# Editing a nanobody against a Hymenobacter thioredoxin domain-containing protein

Target, a thioredoxin domain-containing protein from Hymenobacter: MKIIDTNDEGLRTLIHDYPRVLAKFTSSNCPICELLAPPFERFALDTTYQTTAFLRLDASENPVARKMMDTKVAPFFVSYCRGQLVECDTLRTEEEVLQMLRQLQGCTDTAAVPV

Starting nanobody, numbered sequentially along the chain: QVQLQESGGGLVAAGGSLRLSCAASGNTSNMLDRGWYRQAPGKERELVASIEILGYTRYADSVKGRFTISRDNAKNTVYLAMASLKPEDTAVYYCAARVLRPRDEIEEGNPSVYYWGQGTQVTVSS

Folding the sequences together gives this model.
């Protein structure tokens, strides 16, 4: 699936439009964002993840995304399963992104009653 | 690691209002969402409202338009403003926090854990 460049408003709607969403928040002057751009694009086109929407947001232009990062730096990744936040963190390697993707593919509805 | 303290429950007449508070303490840096659940006698615990770190909120259909969840990040506190209360809202209300596990402890399909408050009773008289 092609990467979707979006914004705060788009993020709010897109997390409900797809079964799984992985969003990457970027910034200017971010060498790791550039390092991870090719593997992020490769994962988006991989049929293993065909039901996952891959989103990209520029945190400098998106106050909600910026606030979610708090004190953390780009690239900041956020995953949603059926509209529910699964995890988020700054990731620095392709292997870390893959780990987050694997958790997302195995996701269960986090809104289910926890006991 | 996370401790939750509810307050603000009590007895109120139908049509009245209450505001519940839940202060979080301990290691609060990895909270993904916080919320309120309730359990009436003989019923399963159910979600009432939640708010996640992006500020997105969720509500049970039965409370939409009457209840509002909010937070004060400086105080590590979430609130549930309850208006137009009905006898069927009578329940024990529990605060919950869902906290991200450390990356090296995440198992497939379970990246987070829930912490719960002890609950606060809300009773709505007719």
């Amino acid at each position: 699936m092609k990467i979707i460049d979006t914004n705060d408003e788009g993020l709010r709607t897109l997390i409900h439009d797809y079964p799984r969403v992985l969003a990457k928040f970027t910034s200017s002057n971010c060498p790791i964002c550039e390092l991870l751009a090719p593997p992020f694009e490769r994962f988006a086109l991989d049929t293993t993840y065909q039901t996952t929407a891959f989103l990209r947001l520029d945190a400098s232009e998106n106050p909600v995304a910026r606030k979610m990062m708090d004190t953390k730096v780009a690239p900041f990744f956020v995953s949603y399963c059926r509209g529910q936040l699964v995890e988020c963190d700054t990731l620095r390697t392709e292997e870390e992104v893959l780990q987050m993707l694997r958790q997302l593919q195995g996701c269960t509805d986090t809104a289910a009653v926890p006991v | 690691q996370v401790q939750l303290q509810e307050s603000g429950g009590g007895l109120v007449a139908a049509g009245g209002s209450l505001r519940l508070s839940c202060a979080a303490s301990g290691n609060t840096s990895n909270m993904l969402d916080r919320g309120w659940y309730r359990q009436a006698p003989g019923k399963e615990r159910e979600l009432v409202a939640s708010i996640e770190i992006l500020g997105y909120t969720r509500y049970a259909d039965s409370v939409k338009g009457r209840f509002t969840i909010s937070r004060d990040n400086a105080k590590n506190t979430v609130y549930l403003a309850m208006a137009s209360l009905k006898p069927e809202d009578t329940a024990v209300y529990y605060c919950a926090a869902r906290v991200l596990r450390p990356r090296d402890e995440i198992e497939e399909g379970n990246p987070s854990v829930y912490y719960w408050g002890q609950g606060t009773q809300v009773t709505v008289s007719s």

All complexes were modelled, and the binding outcomes drawn from them are predictions rather than measurements.

## Y56F

The first candidate removed the hydroxyl from Tyr56 in the binder's CDR2. This tyrosine lay against target Arg12, Ile15 and Tyr80 and hydrogen-bonded to the Arg12 backbone. As long as Y56F was included, the binder was predicted to far outbind the starting design.

Phe56 gave up the hydrogen bond but kept those neighbours and added target Leu11, while binder Leu54 shifted from target Val64 to Phe25. A plain ring probably suited this largely nonpolar patch better. The candidate became the template, the design on which further edits were made.

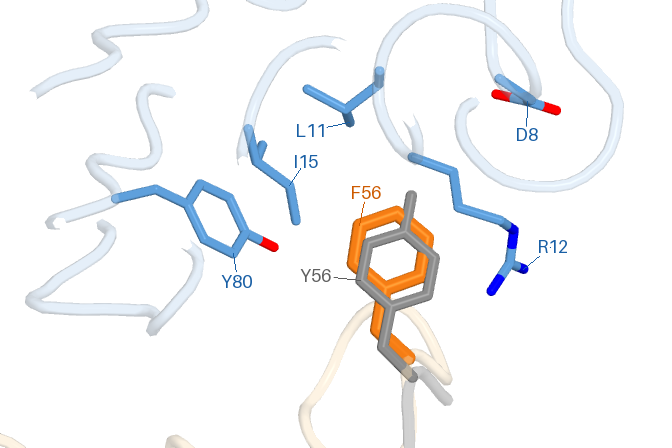
Y56F, with the old side chain in gray, the new one in orange, and target Asp8, Leu11, Arg12, Ile15 and Tyr80 in blue. Here and below, any dashes link polar atoms that lie close in one sampled model; the description keeps to bonds found in a majority of the models.

## F56W

Binder Phe56, which touched target Leu11, Arg12, Ile15 and Tyr80, was enlarged to tryptophan. Under F56W, the modelled interface became weaker. Trp56 reached the same residues, but binder Leu54 slipped from target Phe25 back to Val64, suggesting that the larger ring crowded its neighbour. Phe56 stayed.

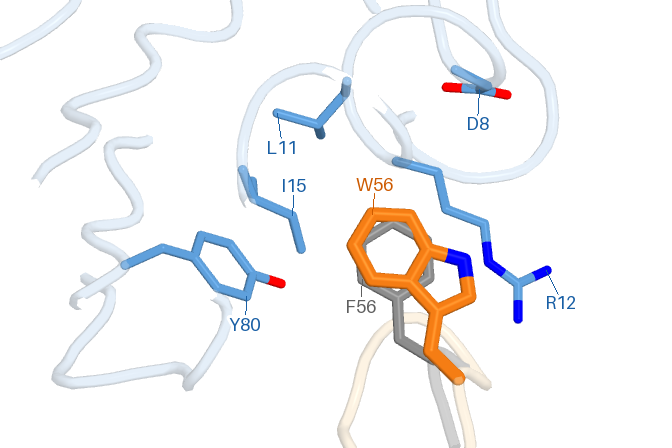
F56W beside target Asp8, Leu11, Arg12, Ile15 and Tyr80.

## R103N

Asparagine replaced Arg103 in the binder's CDR3, which formed a salt bridge with target Asp89 and a hydrogen bond with Gln99. Upon R103N, the complex was predicted to form far less readily. The candidate could not be placed reliably on the target and was dropped. A short, neutral amide presumably could not replace arginine's reach and charge.

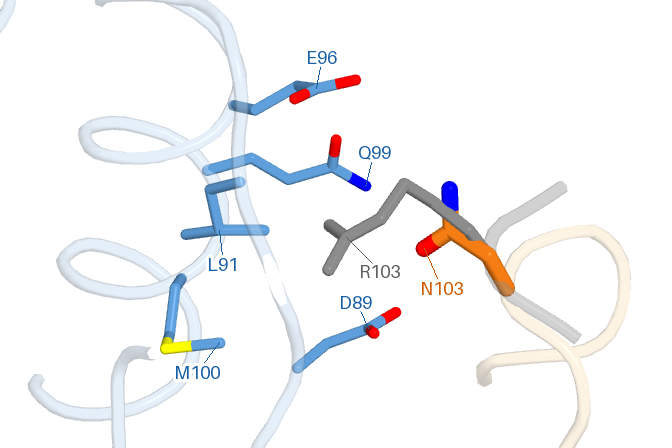
R103N with target Asp89, Leu91, Glu96, Gln99 and Met100.

## S29G/R103L

Binder Ser29 in CDR1, which grazed target Lys72, became glycine, and Arg103, the partner of target Asp89 and Gln99, became leucine. With this pair included, the binder was expected to fall far short of the template. No dependable binding arrangement emerged, and neither edit was kept. Losing the arginine was the likely cause, given R103N, although the glycine may have contributed.

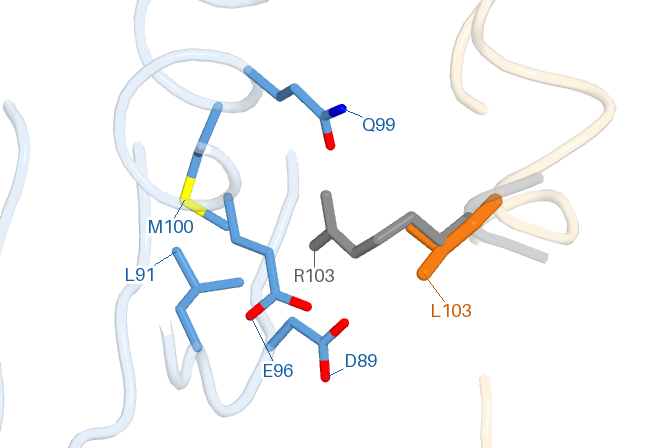
R103L laid onto the earlier design's pose, with target Asp89, Leu91, Glu96, Gln99 and Met100.

## F56G

This edit removed the binder ring that rested on target Leu11, Arg12, Ile15 and Tyr80. Under F56G, the computed interface became much weaker. Gly56 made no lasting contact, binder Glu52 lost its hold on target Tyr80, and binder Leu32 left target Glu87. The ring, which was retained, appeared to support surrounding contacts as well as making its own.

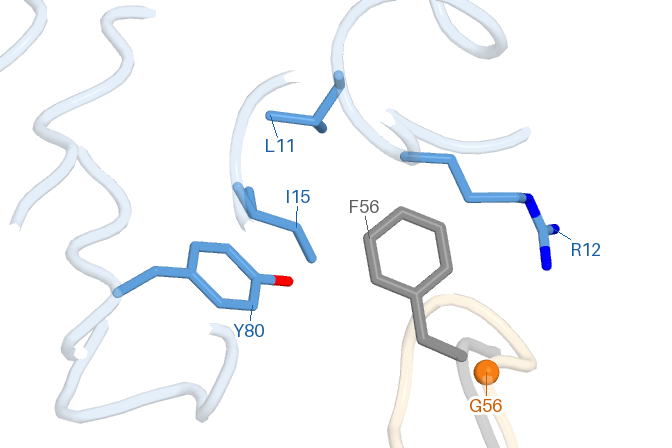
F56G facing target Leu11, Arg12, Ile15 and Tyr80.

## R34M/F56Y

Binder Arg34 in CDR1, which had no consistent target contact, became methionine. Phe56, lying against target Leu11, Arg12, Ile15 and Tyr80, returned to tyrosine. Upon these edits, the complex was predicted to form much less readily, and the template stood.

Met34 also made no stable contact. Tyr56 lost target Leu11, and binder Leu54 and Leu32 lost target Phe25 and Glu87, respectively. Undoing Y56F could have been enough to explain the decline.

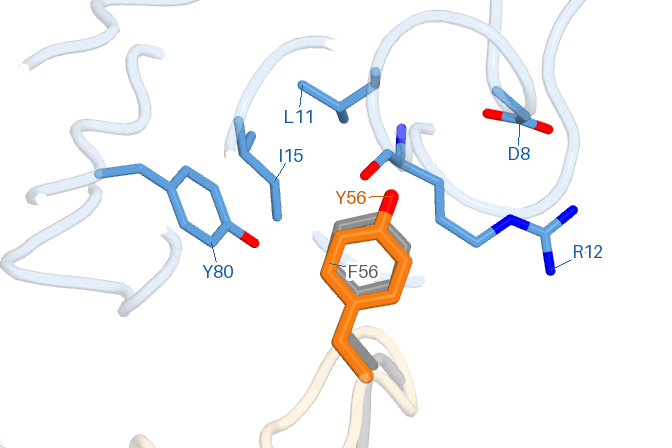
F56Y among target Asp8, Leu11, Arg12, Ile15 and Tyr80.

## L54F

Binder Leu54 in CDR2, nestled against target Phe25, Met68 and Tyr80, became phenylalanine. As long as it carried L54F, the binder was predicted to underperform the template.

Phe54 kept Met68 but traded its other partners for target Leu85 and Cys88. Binder Arg98 gained contact with target Gln84 and Arg103 a salt bridge with target Glu87, which binder Leu32 no longer touched. Leucine probably fitted the original site better than a rigid ring, and it stayed.

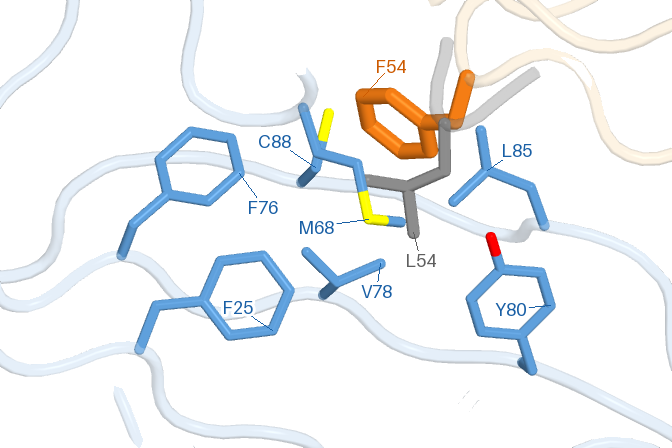
L54F with target Phe25, Met68, Phe76, Val78, Tyr80, Leu85 and Cys88.

## I106R/E108L

In the binder's CDR3, Ile106 became arginine and Glu108 became leucine. The isoleucine had leaned on target Gln103, which the glutamate only brushed. Under I106R/E108L, the modelled interface became stronger.

Arg106 formed salt bridges with target Glu87 and Asp89, Leu108 took over the packing against Gln103, and binder Arg103 gained a hydrogen bond to the backbone of target Thr90. A more positive loop plausibly suited this acidic strand, though neither edit was tested alone. The candidate became the new template.

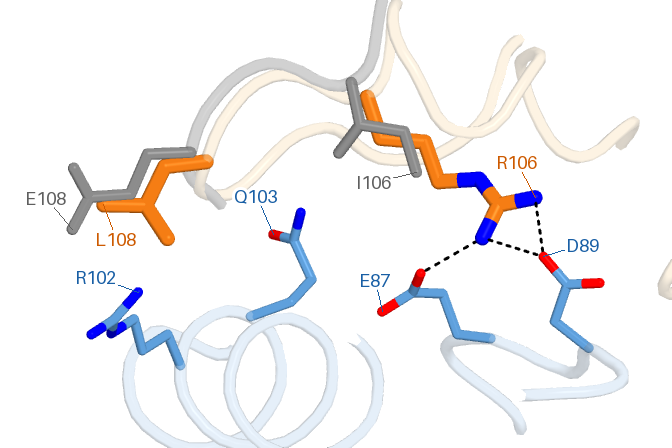
I106R/E108L with target Glu87, Asp89, Arg102 and Gln103.

## F56D

Aspartate replaced binder Phe56 at the patch formed by target Leu11, Arg12, Ile15 and Tyr80. Upon F56D, the complex was expected to form far less readily, and the edit was discarded.

Asp56 hydrogen-bonded to target His16 instead. Binder Leu54 left target Phe25 for Leu11 and Arg12, while in the framework Tyr37 gained target Pro114 and Trp116 lost target Val113. A small, charged group apparently could not make up for the ring's packing.

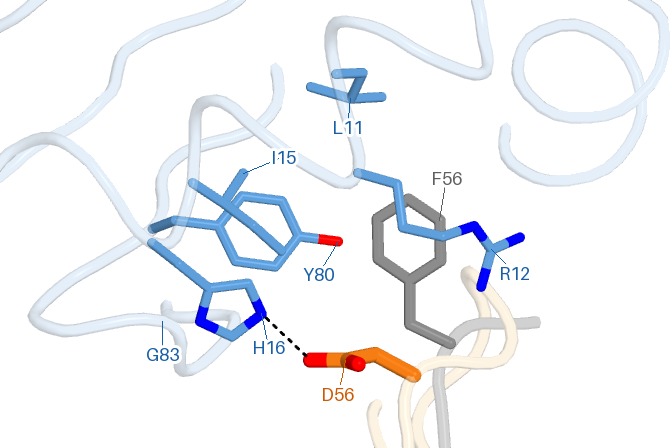
F56D near target Leu11, Arg12, Ile15, His16, Tyr80 and Gly83.

## E52V/L54M

Binder Glu52 in CDR2, which hydrogen-bonded to target Tyr80 and lay against it and Leu85, became valine. Leu54, in contact with target Phe25, Met68 and Tyr80, became methionine. With both included, the binder was predicted to trail the template by a wide margin, so neither was kept. Its position on the target was uncertain. Valine cannot make the side-chain hydrogen bond, but either edit could have been responsible.

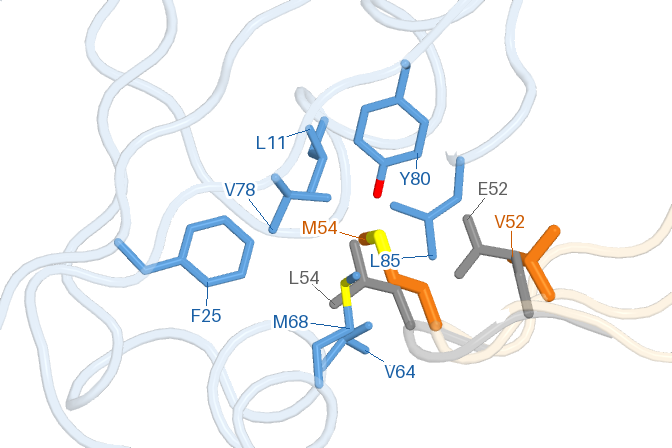
E52V/L54M with target Leu11, Phe25, Val64, Met68, Val78, Tyr80 and Leu85.

## I53W/R106K

Binder Ile53 in CDR2, which skimmed target Lys72, Leu85 and Cys88, became tryptophan. Arg106, paired with target Glu87 and Asp89, became lysine. Under these edits, the computed interface became weaker, and the template was unchanged.

Trp53 reached target Met68 and Phe76, but Lys106 bridged only to Glu87. Binder Leu54 lost target Phe25 and Tyr80, and binder Trp116 lost target Val113. Crowding in CDR2, the missing salt bridge or both may have outweighed the new packing.

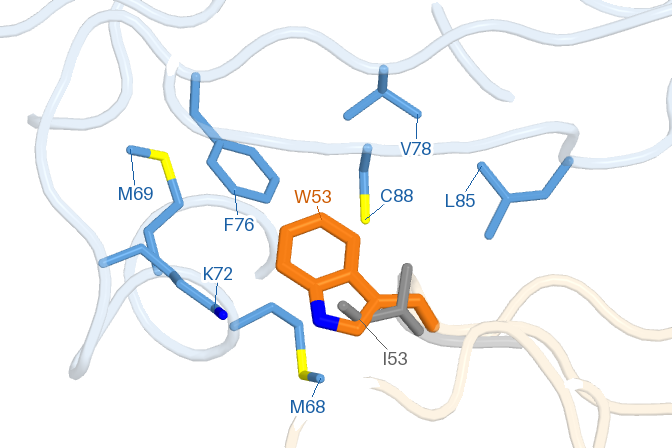
I53W with target Met68, Met69, Lys72, Phe76, Val78, Leu85 and Cys88.

## I53V/R103G

Valine replaced binder Ile53, in light contact with target Lys72, Leu85 and Cys88. Glycine replaced Arg103, which by now bridged to target Asp89 and Glu96 and hydrogen-bonded to the Thr90 backbone. Upon I53V/R103G, the complex was predicted to form far less readily, and both were dropped.

Val53 met target Met68 and binder Leu54 gained target Val64, but Gly103 held nothing steadily. The lost arginine was the likelier cause, although this pair did not isolate it.

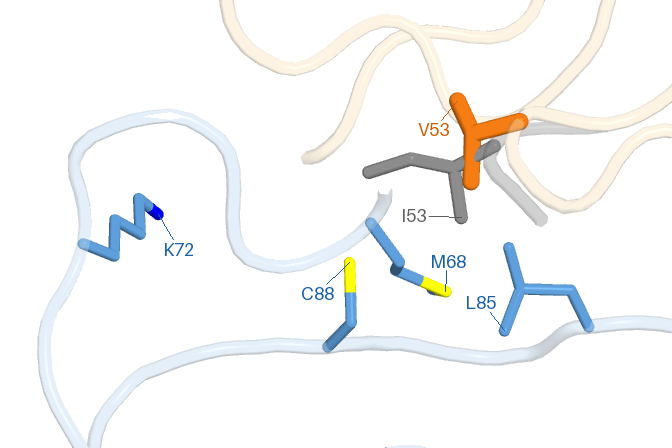
I53V beside target Met68, Lys72, Leu85 and Cys88.

## E107R

This edit reversed the charge of binder Glu107 in CDR3, whose backbone hydrogen-bonded to target Gln103. As long as E107R was included, the binder was expected to track the template closely. Arg107 made the same backbone bond, so the side chain probably mattered little. The edit was not adopted.

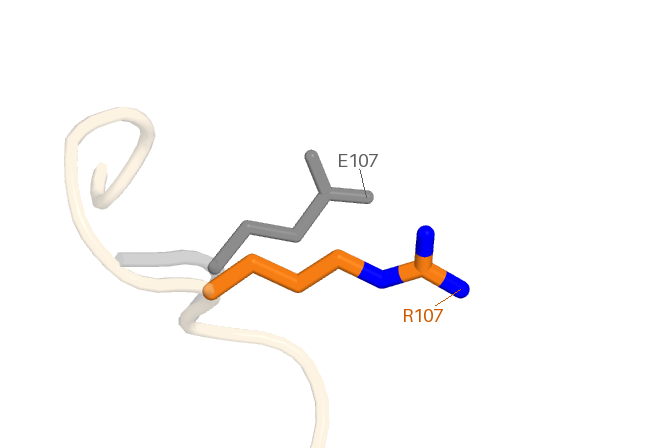
E107R, with no target residue close enough to be drawn.

## S29T/R98H

Binder Ser29, at the fringe of target Lys72, became threonine. Arg98 in CDR3, hydrogen-bonded to the backbone of target Leu85, became histidine. Under this pair, the modelled interface became neither appreciably stronger nor weaker, and the template stood.

Thr29 had no persistent contact, His98 only grazed target Gln84 and Leu85, and binder Tyr37 gained target Pro114. The Arg98 bond seemed either dispensable or offset by the other changes.

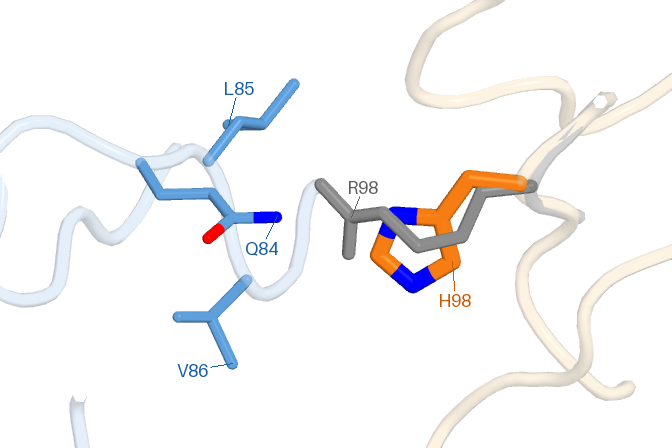
R98H beside target Gln84, Leu85 and Val86.

## E52S/F56Y

Serine replaced binder Glu52, which bonded to target Tyr80 and touched Leu85. Tyrosine replaced Phe56 against target Leu11, Arg12, Ile15 and Tyr80. Upon E52S/F56Y, the complex was predicted to form much less readily. The candidate found no reliable placement and was set aside. Tyrosine had already fared poorly here, so the serine's share remained unclear.

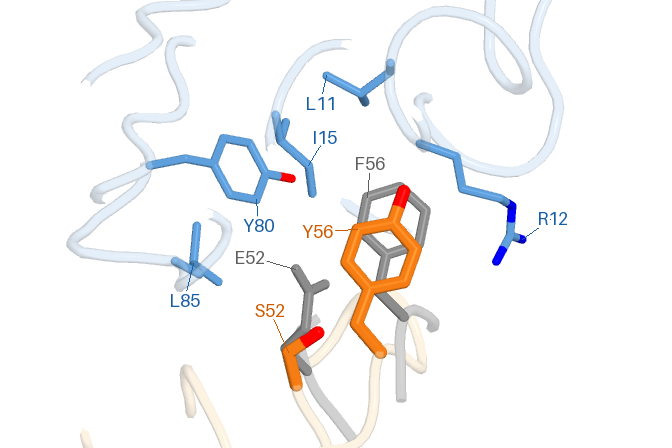
E52S/F56Y with target Leu11, Arg12, Ile15, Tyr80 and Leu85.

## R103W

Binder Arg103, engaged with target Asp89, Glu96 and Thr90, became tryptophan. With R103W included, the binder was predicted to underperform the template greatly. Trp103 made no sustained contact, and binder Leu54 lost target Phe25. Bulk seemed no substitute for positive charge, and the arginine stayed.

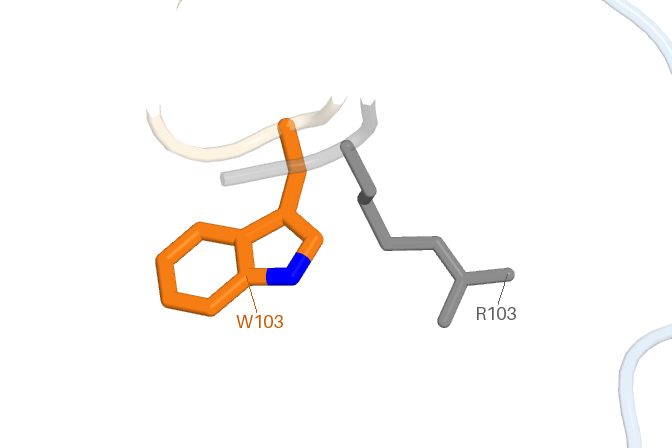
R103W, with the old binder laid onto the new pose and no target residue near enough to be drawn.

## E105L

Binder Glu105 in CDR3, which had no regular target partner, became leucine. Under E105L, the computed interface stayed about as strong. Leu105 found no partner either, probably explaining the lack of effect. The template kept Glu105.

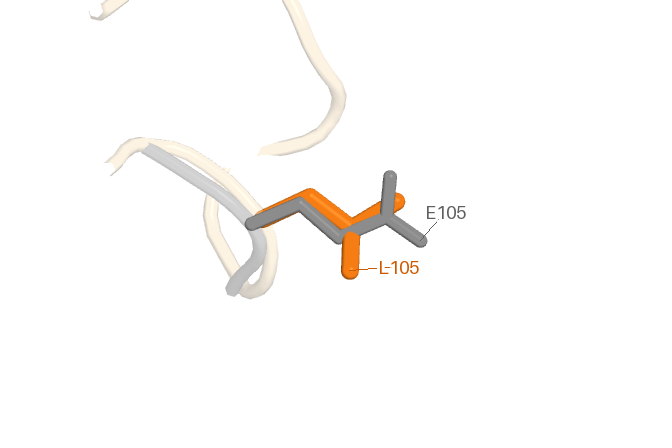
E105L, with no target residue within drawing distance.

## R58K/R103L

Binder Arg58 in CDR2, which brushed target Gln84, became lysine. Arg103, linked to target Asp89, Glu96 and Thr90, became leucine. Upon these edits, the complex was expected to form far less readily. The modelled placement was unreliable, and neither edit was kept. The result matched every other loss of Arg103, leaving the effect of R58K unresolved.

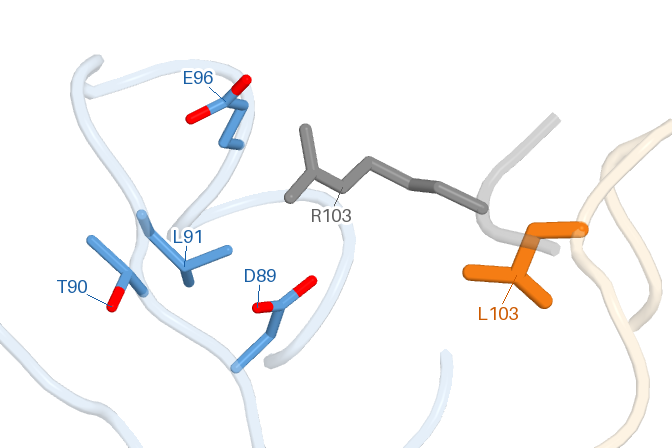
R103L with target Asp89, Thr90, Leu91 and Glu96.

## Y56F/I106R/E108L

The best design overall carried Y56F/I106R/E108L. It had a confidently modelled interface and was predicted to bind far better than the starting nanobody.

Final sequence: QVQLQESGGGLVAAGGSLRLSCAASGNTSNMLDRGWYRQAPGKERELVASIEILGFTRYADSVKGRFTISRDNAKNTVYLAMASLKPEDTAVYYCAARVLRPRDERELGNPSVYYWGQGTQVTVSS

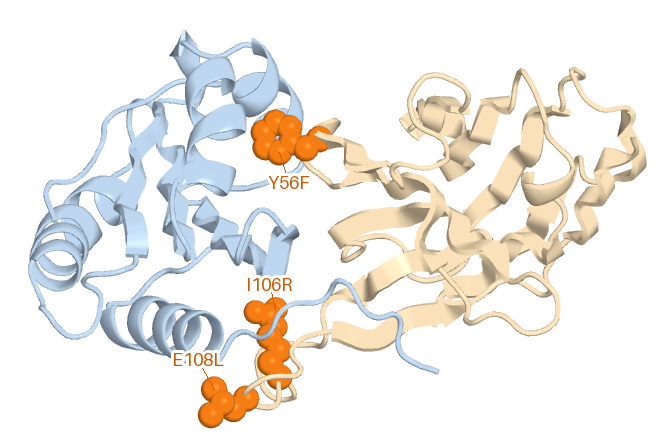
The whole final complex, with the target in pale blue, the binder in pale orange and the Y56F/I106R/E108L side chains as orange spheres.

In CDR2, the predictions favored closely fitting nonpolar side chains: Phe56 against target Leu11, Arg12, Ile15 and Tyr80, and Leu54 against target Phe25, Met68 and Tyr80. Binder Glu52 seemed worth keeping for its hydrogen bond to Tyr80, though it was never edited alone.

In CDR3, they favored long, positive side chains facing the target's acids: Arg103 at Asp89 and Glu96, and Arg106 at Glu87 and Asp89. The latter came together with binder Leu108, which packed against target Gln103. Binder positions 29, 98, 105 and 107 tolerated some change without predicted gain.

The predictions argued against replacing Arg103, putting phenylalanine at position 54, or making position 56 larger, smaller or more polar.